Substitutions in a nanobody against a pentapeptide repeat protein

The starting design is a 113-residue nanobody (VHH) that sits across strands and loops of a pentapeptide repeat-containing protein from Candidatus Uhrbacteria. All structures and binding changes here are computed by a model, not measured.

Target sequence: MAGGSVHLRSFSDCRFVRCIFSGCDLTGSTFSDCTFEQCDLSGVKLVDCGLRQVRFVRSKLLGVDFTRCTINFFALSFDDCLVESCNFSGLPMKGTKFLDSIVRECVFGRTNLSKSSFERTDLSDSVFHDANLSEADFSRAKNYAICPTTNKVAKAKFSLPEAVSLLRGLDIELE

Starting design: EVQLVESGGGVVQPGGSLRLSCVASRINISTYFMAWYRQTPGNQRDWLATIFLSDSTDYADSVKGRFTVSRDNAKNTVYLQMNSLRPEDTALYYCRDEFSEYWGQGTLVTVSS

This is the structural model for those sequences.
């Protein structure tokens, strides 16, 4: 089950601890029910890669393009992670959790994030456009910039005072 | 360019305590995984402790229960509290971002009678 350097491999129930995958080409590989703990996955290439119930814990992901992943059973989560300059556009990410994390300079264009969670997560410079954020949980999230007229935000949870930032998407002046 | 300045080293007797400090510049430590390492002559640097974004911590078995990592984000400073020091803790101590390749000059801790 434990993986090596990797094209076209399947990993099931693997736990990767303190592994350096930076710059690795994972093209065509599948990860099912895997956990990456204290790993560096910066710059990994995920073309035709399956991520099926993958948990990232205390890990660093810089400059990762998830848009080329296969979407069948696509599911992942982030806990206490640095996620920076990653692209999640167009992905089926219902219920996805980004908890206690820094998620900065990421793109969520046309992403289905309904019922997702960004609890206690710093969203500096991350972009949401045409995303479904219905019922998403932004409790104690900070530094988000979400336009409520171009993203679906029905029943999403926000905390004051940070929720005031939603008004900035309306091109109004606040005093 | 990141700069990390370790301080607080010195000479102590076995069983003693020291508190090391690491002051960072050009980064905000609140967005980094900050770690402590130590090195004895002729050996590779050994990982000791890491403090994560949520302020959760992890320790090497050799120091668990004796060393505590903490940070003060307002002062941009990471600390290592070292208790119950032993002669084998004698080393040059470094802080750094867990995933960086940068190493500072370190601070020397000598435990001897």
């Amino acid at each position: 089950m434990a993986g090596g350097s990797v094209h076209l491999r399947s990993f099931s129930d693997c736990r990767f601890v303190r592994c350096i995958f930076s710059g690795c080409d994972l093209t065509g590989s599948t990860f099912s029910d895997c956990t990456f703990e204290q790993c560096d996955l910066s710059g990994v290439k995920l073309v035709d890669c399956g991520l099926r119930q993958v948990r990232f814990v205390r890990s660093k992901l810089l400059g990762v393009d998830f848009t080329r992943c296969t979407i069948n059973f696509f599911a992942l989560s982030f806990d206490d992670c640095l996620v920076e300059s990653c692209n999640f556009s167009g992905l089926p990410m219902k219920g996805t959790k980004f908890l206690d994390s820094i998620v900065r300079e990421c793109v969520f264009g046309r992403t289905n994030l309904s019922k997702s969670s960004f609890e206690r997560t710093d969203l500096s410079d991350s972009v949401f456009h045409d995303a479904n954020l219905s019922e998403a949980d932004f409790s104690r999230a900070k530094n988000y910039a979400i336009c409520p007229t171009t993203n679906k935000v029905a029943k999403a949870k926000f905390s004051l005072p940070e929720a005031v930032s939603l008004l900035r998407g309306l091109d109004i002046e606040l005093e | 360019e990141v700069q990390l300045v370790e301080s607080g080293g010195g000479v102590v007797q076995p069983g003693g305590s020291l508190r090391l400090s690491c002051v960072a510049s050009r980064i905000n430590i609140s967005t980094y995984f900050m770690a402590w390492y130590r090195q004895t002559p002729g050996n590779q640097r050994d990982w000791l402790a890491t403090i994560f974004l949520s302020d959760s911590t992890d320790y090497a078995d050799s120091v668990k229960g004796r060393f505590t990592v903490s940070r003060d984000n307002a002062k941009n400073t990471v600390y290592l509290q070292m208790n119950s020091l032993r002669p084998e803790d004698t080393a040059l101590y470094y802080c750094r971002d867990e995933f960086s390749e940068y190493w500072g000059q370190g601070t020397l801790v000598t435990v001897s009678s």

Numbering is sequential along each chain, not by an antibody scheme. In CDR2, binder Asp58 forms a salt bridge with target Arg18 and a hydrogen bond to Gln38, while binder Phe52 lies against target Gln38 and Arg58. The binder's Ser54, Ser56 and Leu53 backbone all hydrogen-bond to target Asp80. In CDR1, Thr31 meets target Ile102 and Phe33 covers target Arg58 and Ser59. Framework Trp47 leans on target Arg18, and Phe99 of CDR3 rests on target Gln38, Cys39, Asp40 and Lys60. This design begins as the current lead.

1. L53N + F99V is predicted to weaken binding. Binder Asn53 adds a hydrogen bond to the backbone of target Cys81 but gives up leucine's packing against Cys81 and Leu82. Binder Val99 reaches only target Leu62, leaving the patch the phenylalanine covered. New hydrogen bonds from binder Thr31 to target Arg104 apparently do not repay the lost packing.

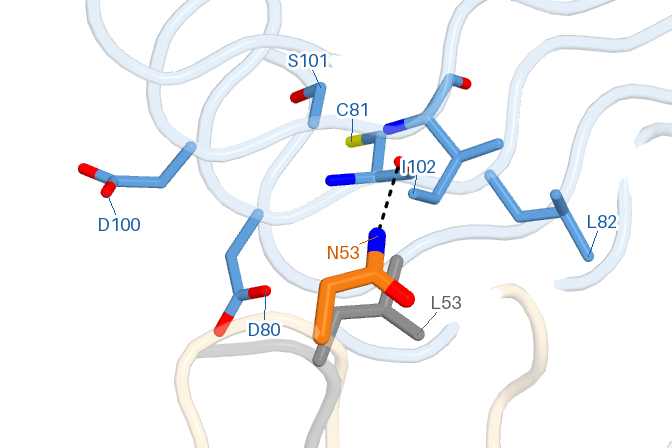
L53N is shown beside target Asp80, Cys81, Leu82 and Ile102, with the old side chain gray, the new one orange and target residues blue. Dashes in these pictures mark polar contacts in a single prediction; only those that persist from model to model count as bonds in the text.

2. F52I + S56R is computed to be strongly unfavorable. The binder loses the ring that lay against target Gln38 and Arg58, and the serine that bonded to Arg58 and Asp80. An arginine there might repel target Arg58, but the model cannot place this design reliably.

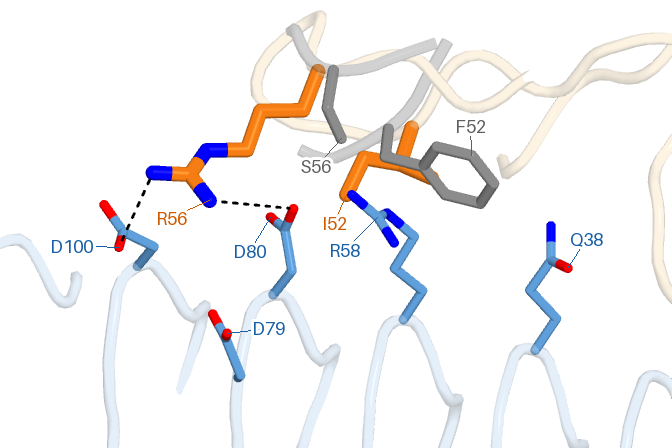
F52I + S56R is shown near target Gln38, Arg58 and Asp80.

3. F52L + L53T is predicted to impair binding severely. No dependable pose emerges, so the new contacts are unknown. Leucine lacks the flat face that binder Phe52 offers target Arg58, and threonine may be too short to fill the space by target Leu82 and Ile102.

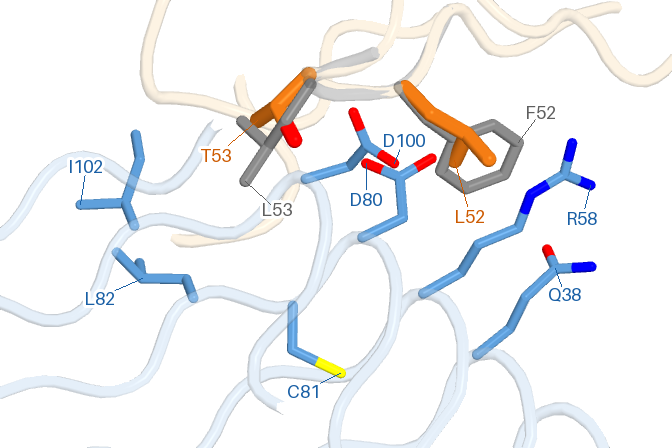
F52L + L53T is laid onto the earlier design's pose, beside target Gln38, Arg58, Leu82 and Ile102.

4. F33H + S56N is far inferior by the score. A smaller, more polar ring replaces the one covering target Arg58 and Ser59, and an amide replaces the hydroxyl between target Arg58 and Asp80. Either could disturb the fit, though the modelled complex is too uncertain to say.

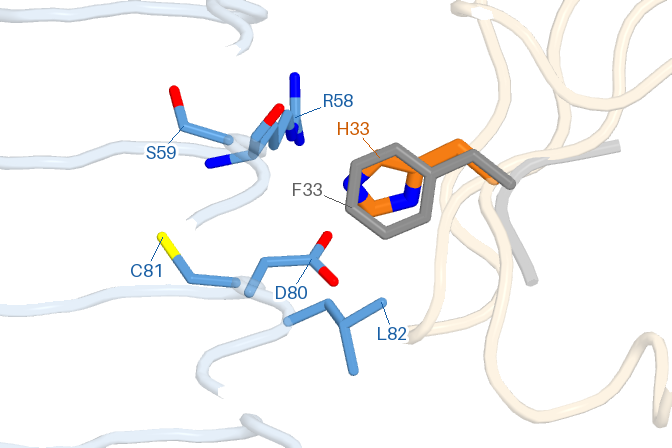
F33H is shown with target Arg58, Ser59, Asp80, Cys81 and Leu82.

5. S54N + T57Y is predicted to be highly damaging. Binder Ser54 hydrogen-bonds to target Asp80 in the current lead, while binder Thr57 only grazes target Arg58. Both replacements are larger, so crowding is possible, but there is no trustworthy structure to confirm it.

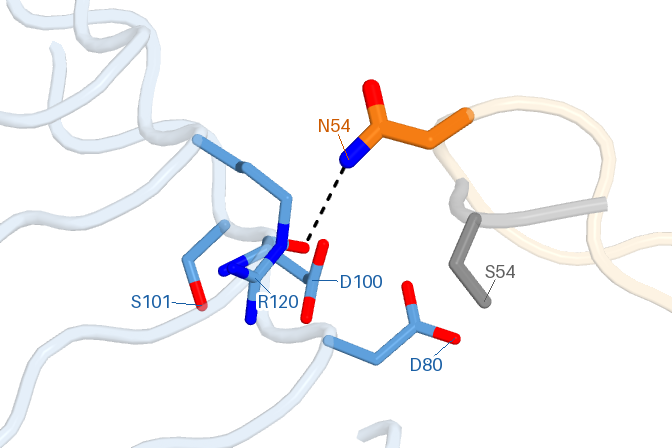
S54N is shown near target Asp80, Asp100, Ser101 and Arg120.

6. Y59D + E98R is predicted to improve binding and becomes the current lead. Binder position 59 has no stable target contact before or after. Binder Glu98 only brushed target Arg18, and its replacement puts a positive charge near that arginine, which would ordinarily repel. The contacts do not explain the gain.

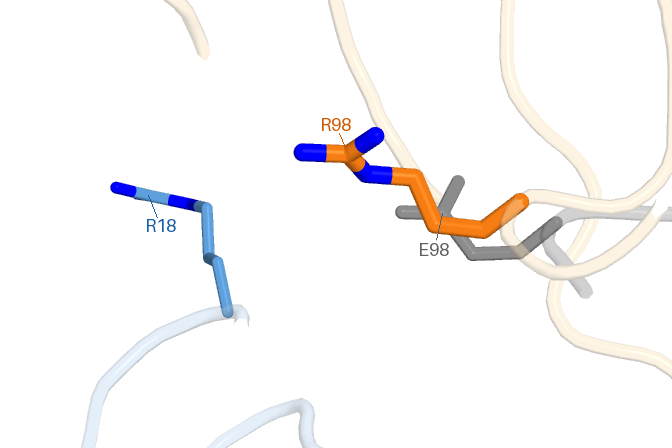
E98R is shown beside target Arg18.

7. L53A + T57A is computed to be unfavorable. Binder Ala53 keeps the backbone bond to target Asp80 and still touches Ile102, but no longer reaches Cys81 or Leu82. Binder position 57 stays marginal, while Thr31, Trp47 and Phe99 each lose some packing. The shortened side chain at 53 seems the likelier cause, though it is not tested alone.

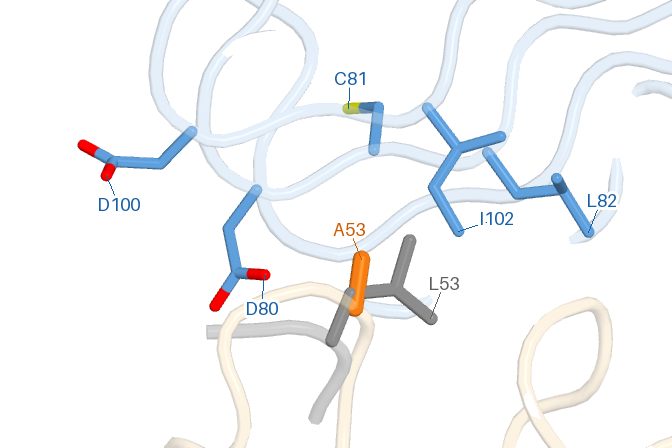
L53A is shown with target Asp80, Cys81, Leu82 and Ile102.

8. S56Q + F99G is predicted to weaken binding sharply. Glycine removes the ring that spans target Ile20, Gln38, Cys39, Asp40 and Lys60 in the current lead. Glutamine may also be too long to reproduce the hydrogen bonds of binder Ser56. The new binding arrangement is unresolved, so both explanations are tentative.

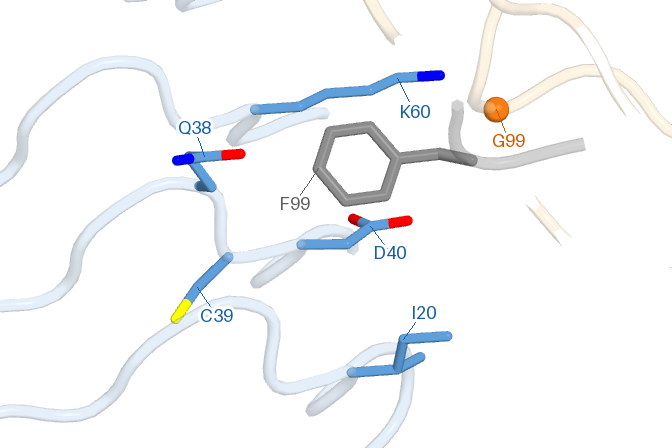
F99G is shown against target Ile20, Gln38, Cys39, Asp40 and Lys60.

9. T31Q + S54V is predicted to be advantageous, and both substitutions join the current lead. Binder Gln31 stays against target Ile102 and hydrogen-bonds to Arg104, which threonine only rested against. Binder Val54 trades hydrogen bonds to target Asp80 for contact with Asp100, and binder Ser56 also lets go of Asp80. Binder Leu53 shifts from target Cys81 toward Asp80 and Ser101, binder Phe33 picks up Cys81, and binder Arg98 is no longer close to the charge of target Arg18. Glutamine's reach and the rearranged packing plausibly outweigh the lost bonds.

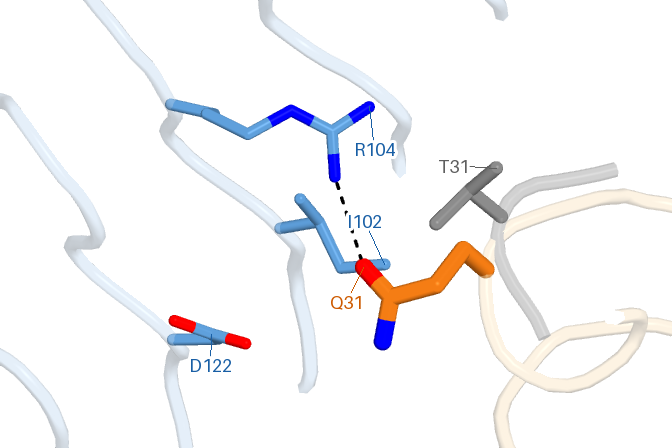
T31Q is shown near target Ile102, Arg104 and Asp122.

10. S30G + D58N is computed to be very unfavorable. Binder position 30 skims target Ile102 in either form. Binder Asn58 keeps the hydrogen bond to target Gln38 but cannot form the salt bridge with Arg18, and binder Trp47 loses that arginine too. Since asparagine nearly matches aspartate in shape, the missing charge is the probable cause, although glycine could also loosen CDR1.

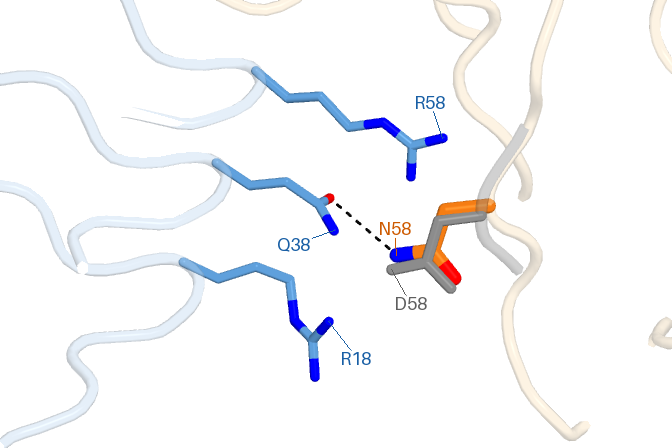
D58N is shown with target Arg18, Gln38 and Arg58.

11. Y32D + S100G is superior by the score and is carried forward as the current lead. Binder position 32 remains at the fringe of target Leu82, and binder position 100 makes no lasting target contact. Binder Phe33 gains contact with target Asp80, so an indirect adjustment of the loops is possible, but the substituted residues' own contacts give no explanation.

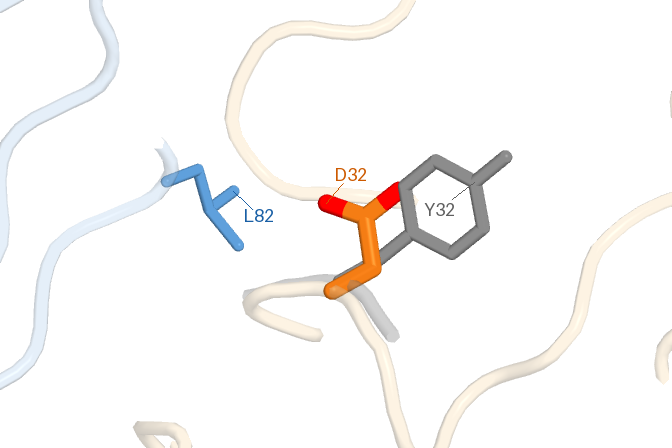
Y32D is shown beside target Leu82.

12. F52M + D58V is predicted to impair binding greatly. Valine cannot pair with the charge of target Arg18 or offer Gln38 a side-chain hydrogen bond, and flexible methionine replaces the ring against target Gln38 and Arg58. Both losses may matter, but the model settles on no clear placement.

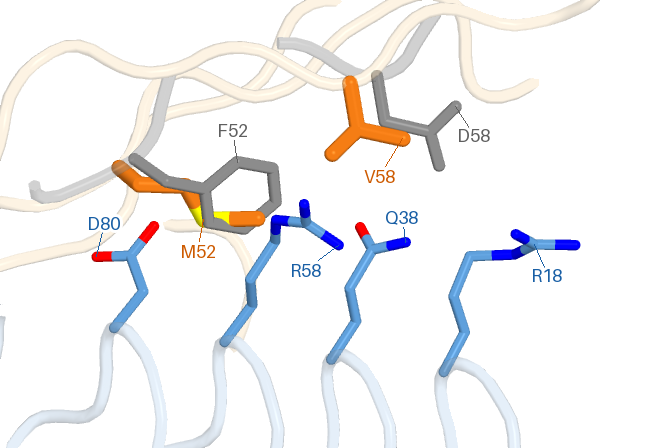
F52M + D58V is shown near target Arg18, Gln38, Arg58 and Asp80.

13. F52Y + R98Y is far inferior by the score. Binder Tyr52 preserves the ring's contacts and adds a hydrogen bond to target Gln38, while binder Tyr98 only grazes target Arg18 and Gln38. Binder Phe99 gains packing against Gln38 as binder Asp58 loses it. These modest changes do not account for so large a drop, and an extra hydrogen bond evidently guarantees nothing.

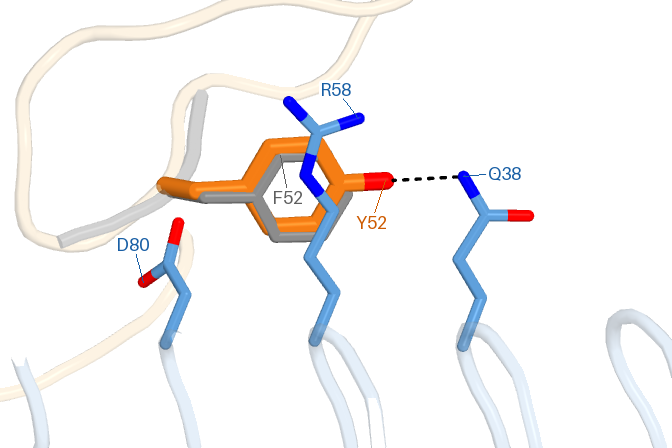
F52Y is shown with target Gln38, Arg58 and Asp80.

14. L53K + T57I is predicted to be severely damaging. Binder Lys53 retains the backbone bond to target Asp80 and contact with Ile102, but loses packing against Asp80, Leu82 and Ser101. Binder Phe33 also parts from Asp80, and binder Ile57 has no consistent contact. A charged side chain probably suits this partly nonpolar site poorly.

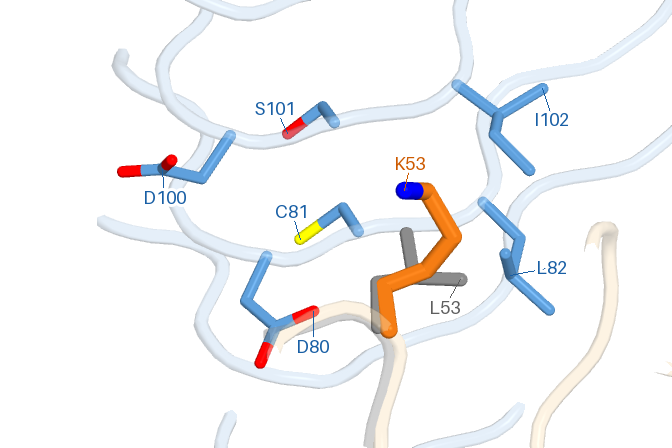
L53K is shown among target Asp80, Leu82, Ser101 and Ile102.

15. F33M + D58S is predicted to weaken binding greatly. It removes the binder ring that now spans target Arg58, Ser59, Asp80, Cys81 and Leu82, along with the charge that pairs with target Arg18. These are plausible causes, but the pose is too doubtful to read new contacts from.

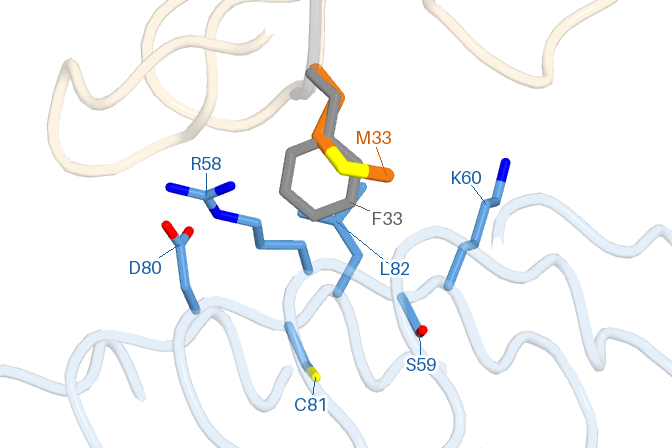
F33M is laid onto the earlier design's pose, beside target Arg58, Ser59, Asp80, Cys81 and Leu82.

Design 11 is the best overall, carrying T31Q + Y32D + S54V + Y59D + E98R + S100G. It is far superior to the starting design by the score, and its interface is predicted with confidence.

Final design: EVQLVESGGGVVQPGGSLRLSCVASRINISQDFMAWYRQTPGNQRDWLATIFLVDSTDDADSVKGRFTVSRDNAKNTVYLQMNSLRPEDTALYYCRDRFGEYWGQGTLVTVSS

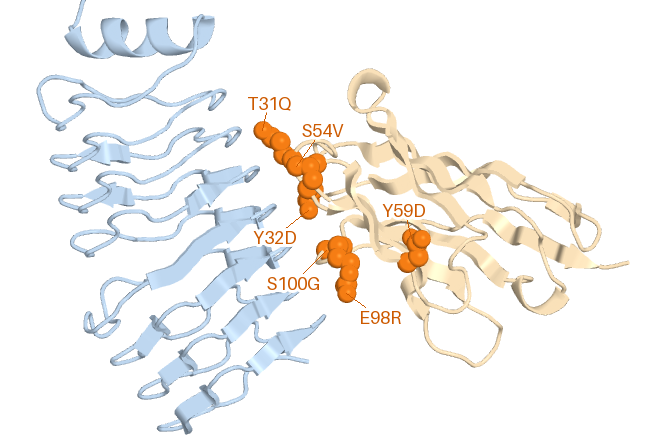
The final complex is shown with the target pale blue, the binder pale orange and the side chains that differ from the start as orange spheres.

Against this target, the predictions favor a binder with aspartate at 58 to pair with target Arg18, and leucine at 53 to fill the space by target Leu82 and Ile102 while its backbone bonds to Asp80. They favor phenylalanines at binder positions 33 and 52 around target Arg58, another at 99 over target Ile20, Cys39, Asp40 and Lys60, and a small serine at binder 56. Glutamine at binder 31, which reaches target Arg104 and Asp122 in the final model, is favored together with valine at binder 54 against target Asp80 and Asp100. The other retained pairs help for reasons the contacts leave unclear.

The predictions argue against neutralizing binder Asp58, putting a short, polar or charged residue at 53, enlarging Ser56, or replacing the interface phenylalanines, even with similar rings. Because the substitutions all come in pairs, each preference for a single position remains an inference.